# Refining a Nanobody Against an Acidic, Greasy Helical Surface

The surface this binder covers combines two helices and nearby loops, where greasy side chains sit among many glutamates and an exposed tryptophan. It belongs to a RES domain-containing protein from Opitutae. The binder is a nanobody, a single antibody domain that makes contact mainly through three loops, CDR1 to CDR3.

Target sequence: MNFRLDYNRSAFAIFEVTFFGGLTPTWREESGFPAIYATEQEAQIEIAEMLILQLGQFIAGEREFDDAQSISDFILPVKVWSDGSIETERGRRFGAEPW

Starting binder sequence: QVQLQESGGGLVQAGGSLRLSCVASGRDANTNNIVWFRQAPGKERKFVAAIIYNVIAYAESVKGRFTISRDNAKNTVHLQMNSLKPEDTAVYYCHSLSLPDRITYWGKGTQVTVSS

The two are predicted to dock like this:
């Protein structure tokens, strides 16, 4: 039997501020839902992986240096709903990438 | 779409060795960045080793015993695990990040059990 009994549970997600000052999850799973991390350290490792990948792309001639070393991502605690959506402490909810 | 598949897990006595593989397949699949994590029963998933382009990193607990390597011809990353200890018992997952779309990928995991 494979069903989700996920009630409101705590996790972490990675966000950035958009051009217009909005909040958006930075990484998503194939389903389109935000990527979720059980611990803050797991999320920090994800950010580190991204930075290393971006710098590798710079070395390969695929990305500009200033862009490759820039990071605007930050980690927030979230509640996770049974449908896979997440909710910040301020009540902002994010589901699968809409539209 | 990228799919990651781990293999090579099993039961081994302490002091033994196993070689795990993570195969990347699907459209635009590559092994530019593969990270191994492991999760012991009842515990949080923890970092083991990474190979991202030519940068290699290991968790302190596995340094000197585990070696990560890439076989580009087969779109595969290997984790050679030597001098295995009971505390290495876990499900091992490979993980990748895709840019510019910012999608995370996880394999389904392979069980490693080290008996004393």
């Amino acid at each position: 039997m494979n069903f989700r009994l996920d009630y409101n549970r705590s996790a972490f997600a990675i966000f950035e501020v958009t051009f217009f000052g909005g909040l958006t999850p930075t990484w998503r799973e194939e389903s389109g839902f935000p990527a979720i991390y059980a611990t803050e350290q797991e999320a920090q490792i994800e950010i580190a992986e991204m930075l290393i990948l971006q710098l590798g792309q710079f070395i390969a001639g695929e990305r500009e240096f200033d862009d490759a070393q820039s990071i605007s991502d930050f980690i927030l605690p979230v509640k996770v709903w049974s449908d896979g959506s997440i909710e910040t402490e301020r009540g902002r909810r994010f589901g699968a990438e809409p539209w | 779409q990228v799919q990651l598949q781990e293999s090579g897990g099993g039961l081994v006595q302490a002091g033994g060795s196993l070689r795990l593989s993570c195969v990347a397949s699907g459209r635009d699949a590559n092994t530019n960045n593969i990270v191994w994590f492991r999760q012991a029963p009842g515990k949080e998933r923890k970092f083991v080793a990474a190979i991202i382009y030519n940068v290699i990193a290991y968790a302190e607990s596995v340094k000197g015993r585990f070696t990560i390597s890439r076989d580009n011809a087969k779109n595969t990353v290997h984790l050679q695990m030597n001098s295995l200890k009971p505390e290495d018992t876990a499900v091992y997952y490979c993980h990748s990040l895709s840019l510019p779309d910012r999608i995370t990928y996880w394999g389904k995991g392979t069980q490693v059990t080290v008996s004393s």

Numbering is sequential along each chain. In the starting model, the binder's Leu97 and Leu99 (CDR3) covered target Trp27 and the helix around Glu49 and Leu53. Binder Ile52 and Tyr53 (CDR2) extended that greasy contact, His95 hydrogen-bonded to target Glu46 and Glu49, and framework Arg45 formed a salt bridge with target Glu42.

Every structure and every binding outcome described here was computed, and nothing was measured. Each trial started from the baseline, meaning the best design so far.

## Trial 1: L97Y

This substitution replaced Leu97 in CDR3, which packed against target Trp27, Glu46, Glu49 and Met50. Following L97Y, the binder was predicted to bind the target far more weakly, so the baseline stayed put. The model settled on no reliable placement, leaving no new contacts to read. Tyrosine's extra bulk and polar hydroxyl may have suited this spot poorly.

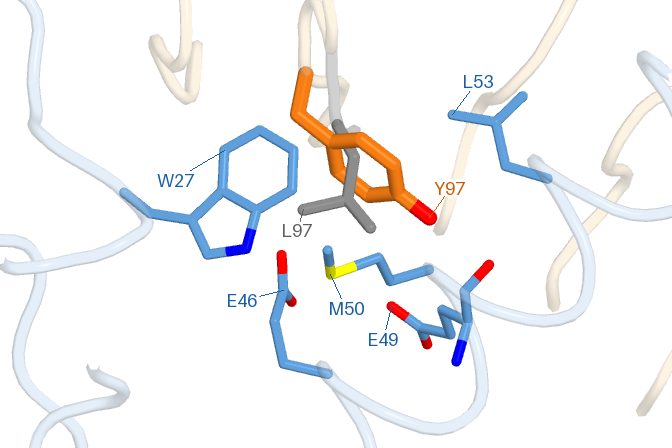
L97Y, with the old side chain in gray, the new one in orange, and target Trp27, Glu46, Glu49, Met50 and Leu53 in blue. In every panel, a dashed line is a polar contact in that particular model; the text counts only contacts that most of the models share.

## Trial 2: S98N

Next door in CDR3, Ser98 only grazed target Trp27. So here's the deal with the S98N variant: it was predicted to bind the target better, and it became the new baseline. Asn98 still only grazed Trp27. The one gain lay elsewhere, a hydrogen bond from binder Tyr53 to target Glu62, and the contacts give no firm explanation for the improvement.

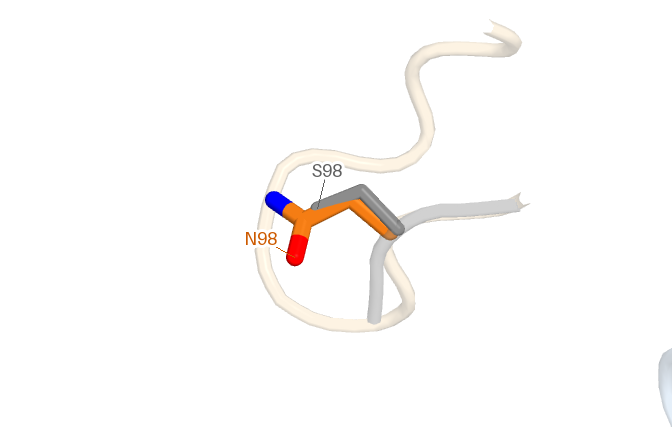
S98N, where no target residue is close enough to be drawn.

## Trial 3: L97V

Leu97 still packed on target Trp27, Glu46, Glu49 and Met50 when valine replaced it. Here L97V lowered predicted binding, and the baseline was kept. Val97 reached only Trp27 and Glu49, while binder Tyr53 lost its packing on Gln57 and its hydrogen bond to Glu62. The shorter side chain probably filled the site less well.

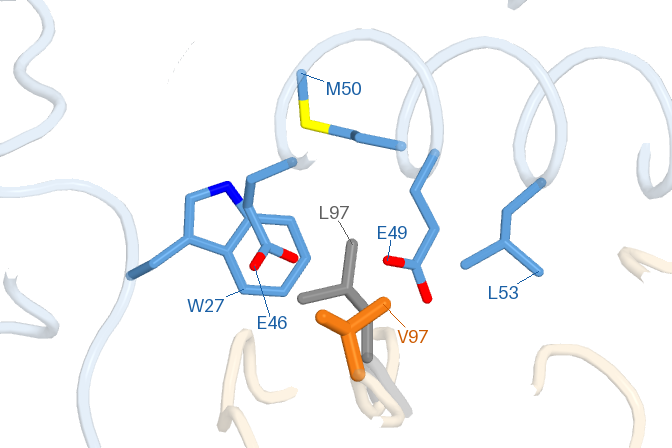
L97V, with target Trp27, Glu46, Glu49, Met50 and Leu53.

## Trial 4: N33R

Asn33 in CDR1 hydrogen-bonded to target Glu49 and packed on Leu53. Status of N33R: predicted affinity diminished sharply versus the baseline, which was retained. Arg33 did form salt bridges with Glu46 and Glu49, as its charge would suggest. Yet binder Val35, Arg45 and Phe47 lost their contacts with Glu49, Glu42 and Ile45, so the larger side chain may have disturbed its surroundings.

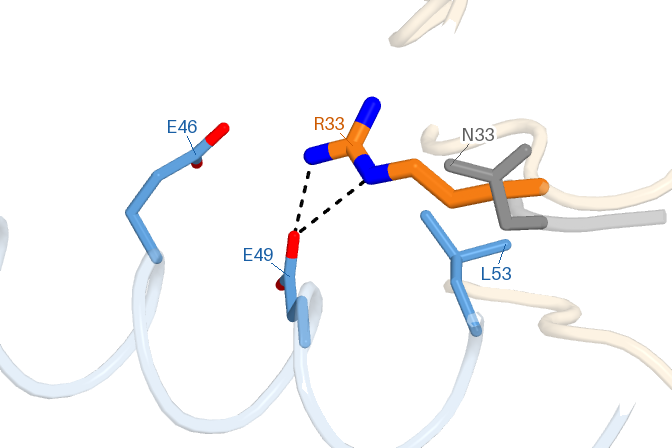
N33R, with target Glu46, Glu49 and Leu53.

## Trial 5: L97I

Isoleucine now took the place of Leu97, with its contacts to target Trp27, Glu46, Glu49 and Met50. Given L97I, the model expected diminished binding, and the substitution was dropped. Ile97 touched Trp27, Glu49, Met50 and Leu53 but not Glu46. Since isoleucine matches leucine in size and greasiness, side-chain shape may matter here too.

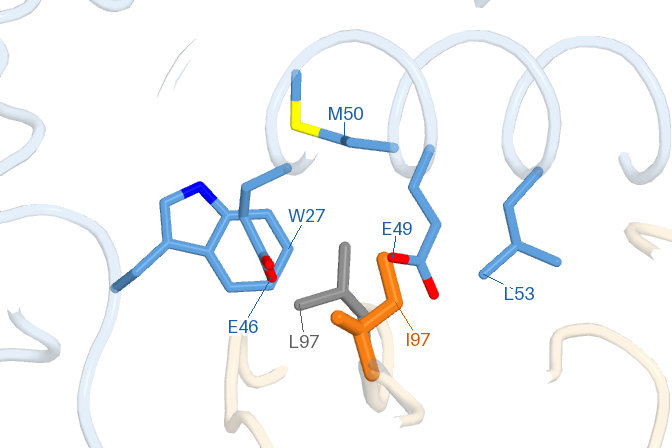
L97I, with target Trp27, Glu46, Glu49, Met50 and Leu53.

## Trial 6: I52L/I103H/Y105R

Three substitutions came together. In CDR2, Ile52 packed on target Glu49, Ile52 and Leu53; in CDR3, Ile103 lay against Glu29 and Glu30, and Tyr105 against Glu30. Following I52L/I103H/Y105R, the binder was predicted to bind far more weakly, and the baseline stood. No dependable arrangement emerged, so the contacts cannot show which substitution did the harm.

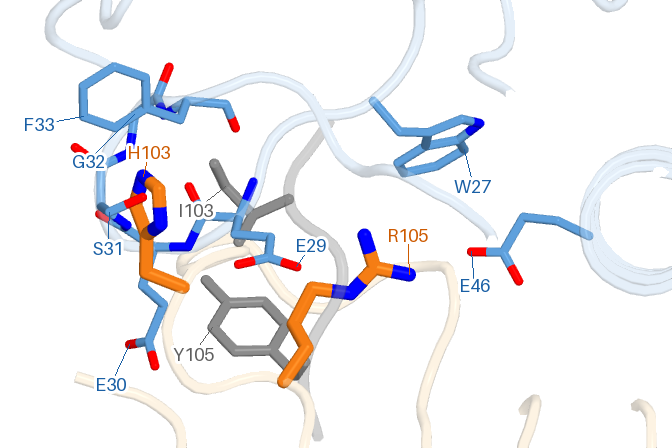
I103H and Y105R, laid onto the earlier design's pose, with target Trp27, Glu29, Glu30, Ser31, Gly32, Phe33 and Glu46.

## Trial 7: Y53K

Tyr53 in CDR2 packed on target Leu53, Gly56 and Gln57 and hydrogen-bonded to Glu62. So here's the deal with the Y53K variant: it was predicted to bind the target worse, and it was set aside. Lys53 kept only Leu53. Losing the broad aromatic ring, and the packing it provided, is a likely reason.

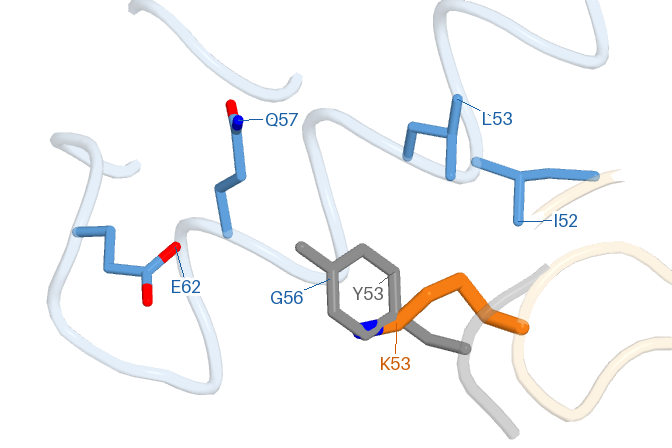
Y53K, with target Ile52, Leu53, Gly56, Gln57 and Glu62.

## Trial 8: D28I/Y53F/T104I

This trial joined three substitutions. Asp28 in CDR1 had no steady target contact. Tyr53 made the contacts described in the previous trial. Thr104 in CDR3 packed on target Trp27 and shared a backbone-to-backbone hydrogen bond with Arg28. Here D28I/Y53F/T104I raised predicted binding, and all three were carried forward. Phe53 kept the packing but lost the bond to Glu62; Ile104 kept its contacts and added Glu29 and Ala35; Ile28 touched nothing steadily. The added greasy contact at position 104 may have helped, but the three effects cannot be separated.

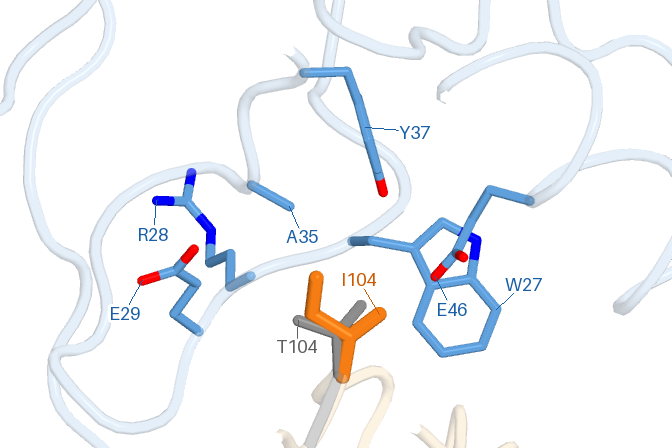
T104I, with target Trp27, Arg28, Glu29, Ala35, Tyr37 and Glu46.

## Trial 9: R102K

Arg102 in CDR3 formed a salt bridge with target Glu16, packed on Trp27 and shared a backbone-to-backbone hydrogen bond with Arg28. Status of R102K: predicted affinity was about the same as the baseline's, and arginine stayed. Lys102 reproduced all three contacts, probably because it carries the same positive charge.

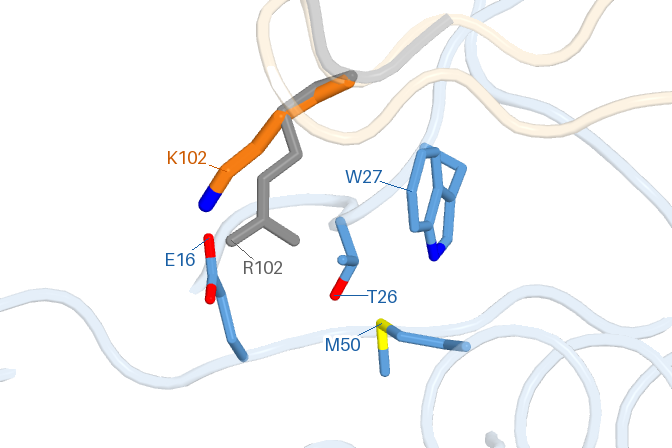
R102K, with target Glu16, Thr26, Trp27 and Met50.

## Trial 10: I103L

Ile103 in CDR3 packed on target Glu29, Glu30 and Trp99. Given I103L, the model expected binding that was essentially unaltered, and the baseline kept its isoleucine. Leu103 packed on Arg28, Glu30 and Trp99, while binder Arg102 lost its packing on Trp27. The two side chains are alike in size and greasiness, which fits the small effect.

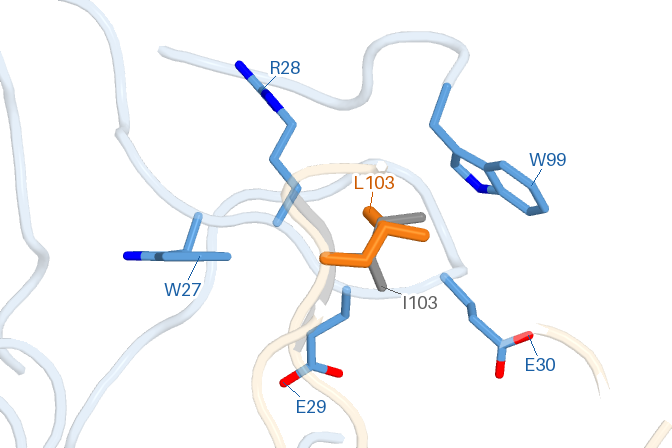
I103L, with target Trp27, Arg28, Glu29, Glu30 and Trp99.

## Trial 11: L99K

Leu99 in CDR3 packed on target Trp27 and Leu53. Following L99K, the binder was predicted to bind the target far more weakly, and the baseline was unchanged. Lys99 lost that packing and ended up near target Arg63, which is also positively charged. Repulsion between the two, along with the lost greasy contact, is a plausible cause.

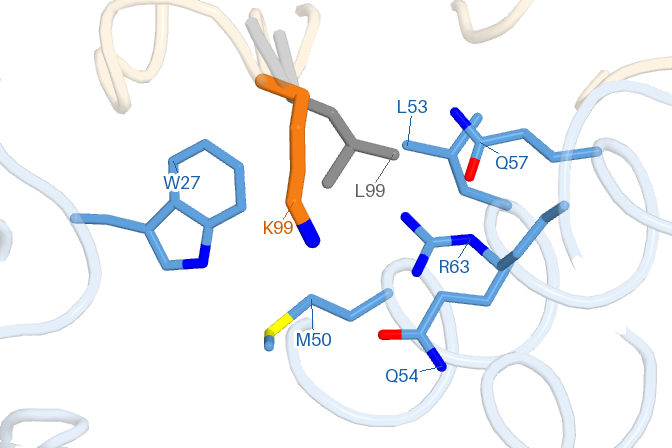
L99K, with target Trp27, Met50, Leu53, Gln54, Gln57 and Arg63.

## Trial 12: Y105G

Tyr105, late in CDR3, packed on target Glu30. So here's the deal with the Y105G variant: it was predicted to bind the target far worse, so tyrosine remained in the baseline. The model found no trustworthy pose. Glycine has no side chain to replace the lost ring, which may be why.

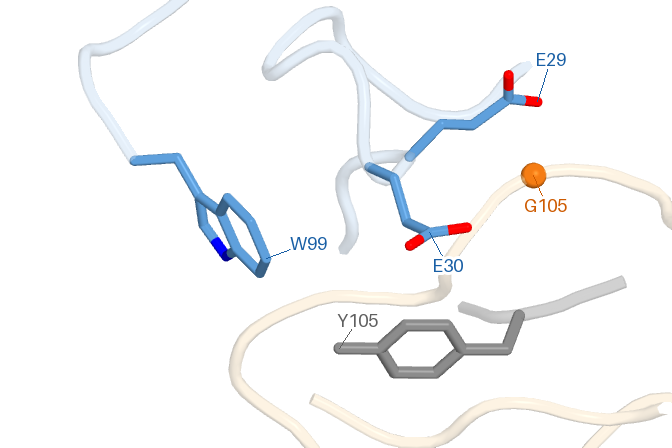
Y105G, laid onto the earlier design's pose, with target Glu29, Glu30 and Trp99.

## Trial 13: L97P/L99F/I104T

Three CDR3 positions changed at once. Leu97 packed on target Trp27, Glu46, Glu49 and Met50, and its backbone hydrogen-bonded to Glu49. Leu99 packed on Trp27 and Leu53, and Ile104 on Trp27, Glu29 and Ala35. Here L97P/L99F/I104T strongly lowered predicted binding, and none was adopted. With the modelled pose unresolved, the loss cannot be pinned on one substitution.

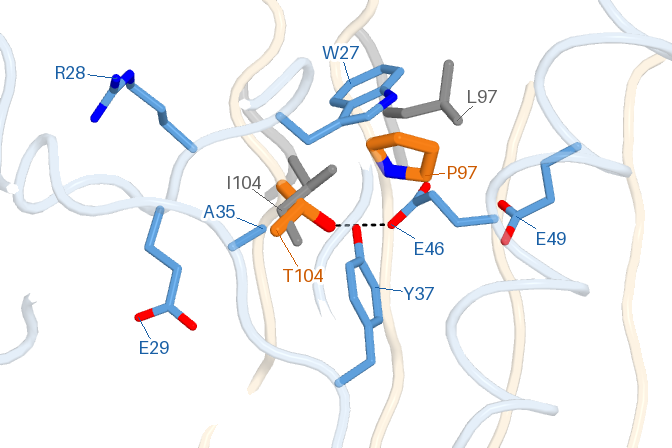
I104T and L97P, with target Trp27, Arg28, Glu29, Ala35, Tyr37, Glu46 and Glu49.

## Trial 14: R27Y

Arg27 in CDR1 packed on target Trp99. Status of R27Y: predicted affinity was roughly level with the baseline's, which was left as it was. Tyr27 had no steady target contact, so the packing on Trp99 probably contributed little.

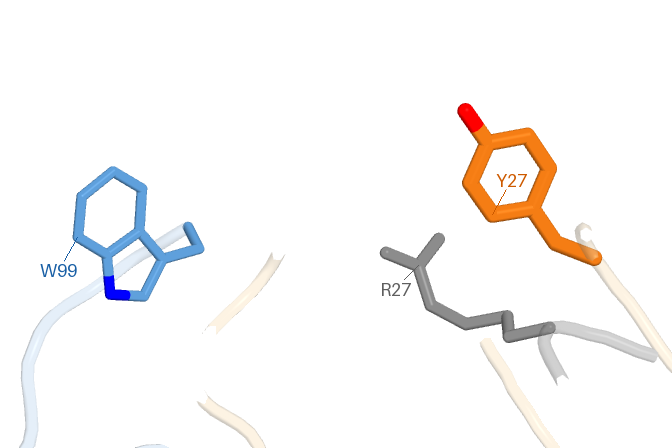
R27Y, with target Trp99.

## Trial 15: L99H

Histidine was placed at position 99, where leucine packed on target Trp27 and Leu53. Given L99H, the model expected weaker binding, and leucine was retained. His99 turned to Arg63 instead, packing on it and forming a hydrogen bond. That polar contact apparently did not make up for the lost greasy ones.

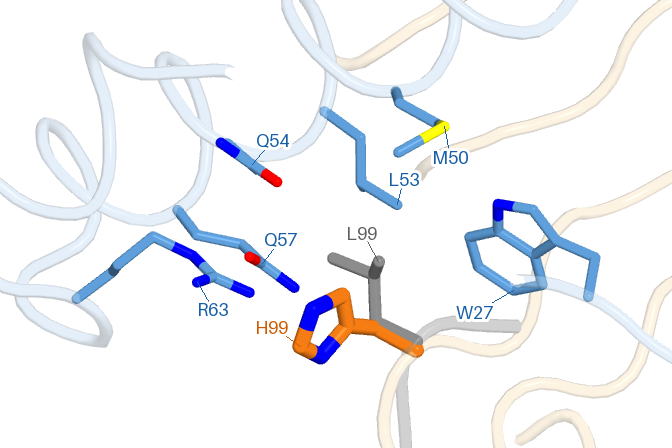
L99H, with target Trp27, Met50, Leu53, Gln54, Gln57 and Arg63.

## Trial 16: D101T

Asp101 in CDR3 had no steady target contact. Following D101T, the binder was predicted to bind the target more strongly, and Thr101 entered the baseline. It too touched nothing steadily, but binder Phe37 now packed on target Ile45, and Leu99 added Met50 and Gln54. Removing a negative charge may suit a glutamate-rich surface, though the contacts do not prove it.

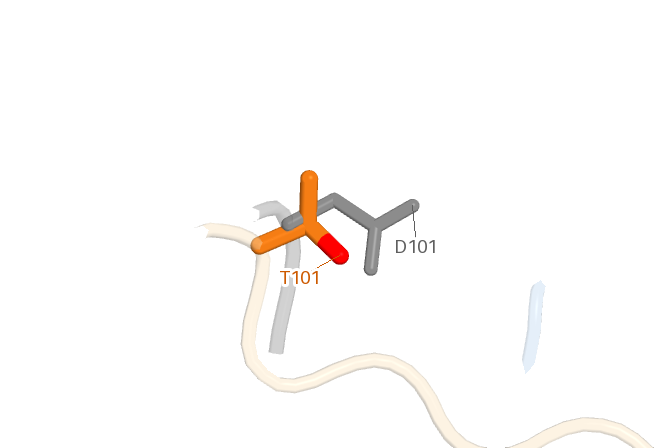
D101T, where no target residue is close enough to be drawn.

## Trial 17: F53Y/T101E/I103S

Phe53 packed on target Leu53, Gly56 and Gln57, Thr101 had no steady contact, and Ile103 lay against Glu29 and Glu30. So here's the deal with the F53Y/T101E/I103S variant: it was predicted to bind the target far worse, and the baseline held. Tyr53 kept the packing and regained a hydrogen bond to Glu62, but Glu101 and Ser103 made only fleeting contact with Thr26 and Arg28. A smaller, polar serine and a restored negative charge may both have hurt; the trial cannot divide the blame.

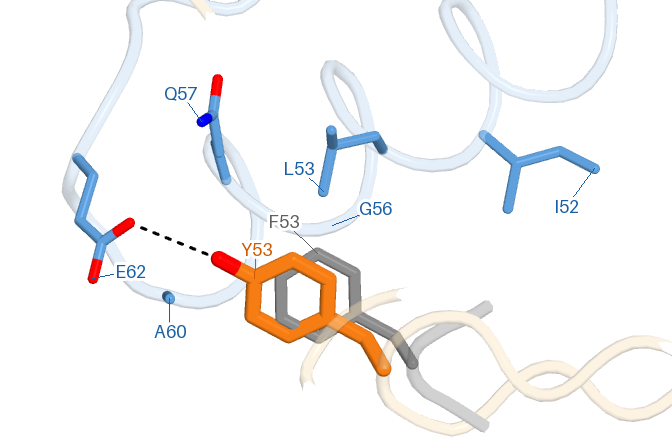
F53Y, with target Ile52, Leu53, Gly56, Gln57, Ala60 and Glu62.

## Trial 18: L99H/R102Y/Y105F

Leu99 packed on target Trp27, Met50, Leu53 and Gln54, Arg102 on Trp27, and Tyr105 on Glu30. Here L99H/R102Y/Y105F greatly lowered predicted binding, leaving the baseline in place. His99 kept only Leu53 and hydrogen-bonded to Arg63. Tyr102 packed on Thr26 and Trp27, and Phe105 stayed on Glu30. Reduced greasy contact at position 99 may have contributed, but the other two effects remain unresolved.

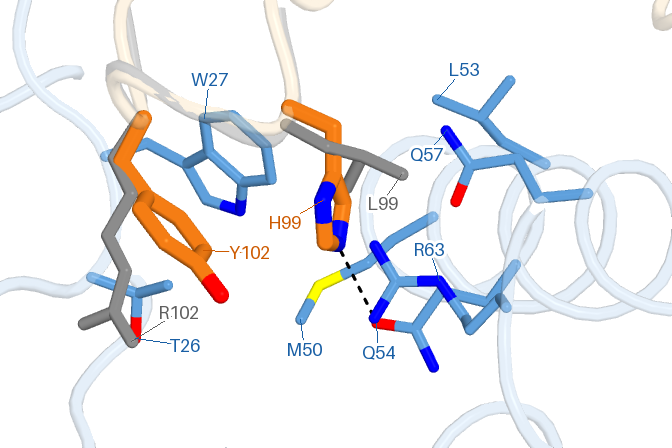
L99H and R102Y, with target Thr26, Trp27, Met50, Leu53, Gln54, Gln57 and Arg63.

## Trial 19: L99F

Phenylalanine alone replaced Leu99, which packed on target Trp27, Met50, Leu53 and Gln54. Status of L99F: predicted affinity diminished versus the baseline, which kept its leucine. Phe99 touched the same four residues, but binder Asn33, His95 and Leu97 each lost a contact with Glu49. The bulkier ring may have crowded its neighbors.

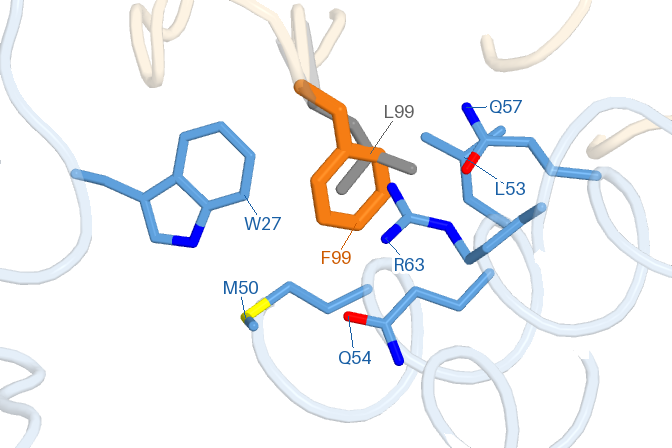
L99F, with target Trp27, Met50, Leu53, Gln54, Gln57 and Arg63.

## The final design

The best design was the baseline set by D101T. It differs from the start by D28I, Y53F, S98N, D101T and T104I, and its predicted binding was far stronger than the starting design's.

Final binder sequence: QVQLQESGGGLVQAGGSLRLSCVASGRIANTNNIVWFRQAPGKERKFVAAIIFNVIAYAESVKGRFTISRDNAKNTVHLQMNSLKPEDTAVYYCHSLNLPTRIIYWGKGTQVTVSS

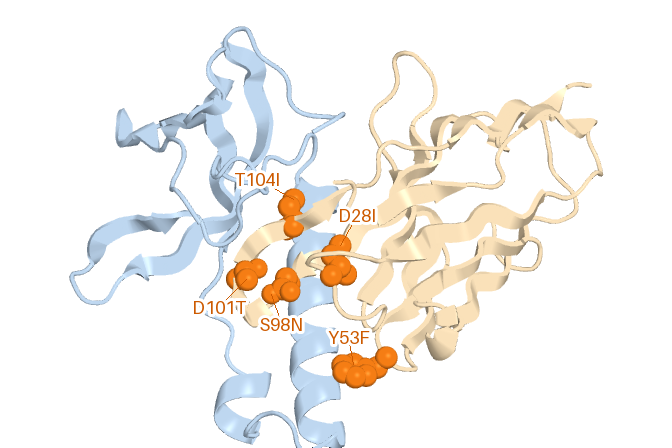
The whole final complex, with the target in pale blue, the binder in pale orange, and the side chains that differ from the start as orange spheres.

## What this target wants from a binder

The predictions favor a greasy CDR3 center. Leucine is preferred at 97 and 99: valine and isoleucine were weaker at 97, while lysine, histidine and phenylalanine were weaker at 99. Both leucines cover target Trp27 and the helix around Met50, so polar, charged or bulkier replacements there are best avoided.

At 53, an aromatic ring is favored over lysine. Phenylalanine arrived in an improved combination without the hydrogen bond to target Glu62, so that bond seems dispensable. Isoleucine at 104 came in the same combination and is promising, not proven. At 103, isoleucine and leucine look interchangeable; histidine and serine appeared only in combinations that fared badly.

Near the target's glutamates, Asn33 and His95 supply hydrogen bonds and Arg45 a salt bridge. More positive charge is not automatically better, as N33R showed. At 102, arginine and lysine performed alike. Tyr105 looks important, since glycine there was predicted to be very costly.

Residues outside direct contact also count: S98N and D101T each helped alone. Losing the negative charge at 101 looks favorable, though the reason remains an inference.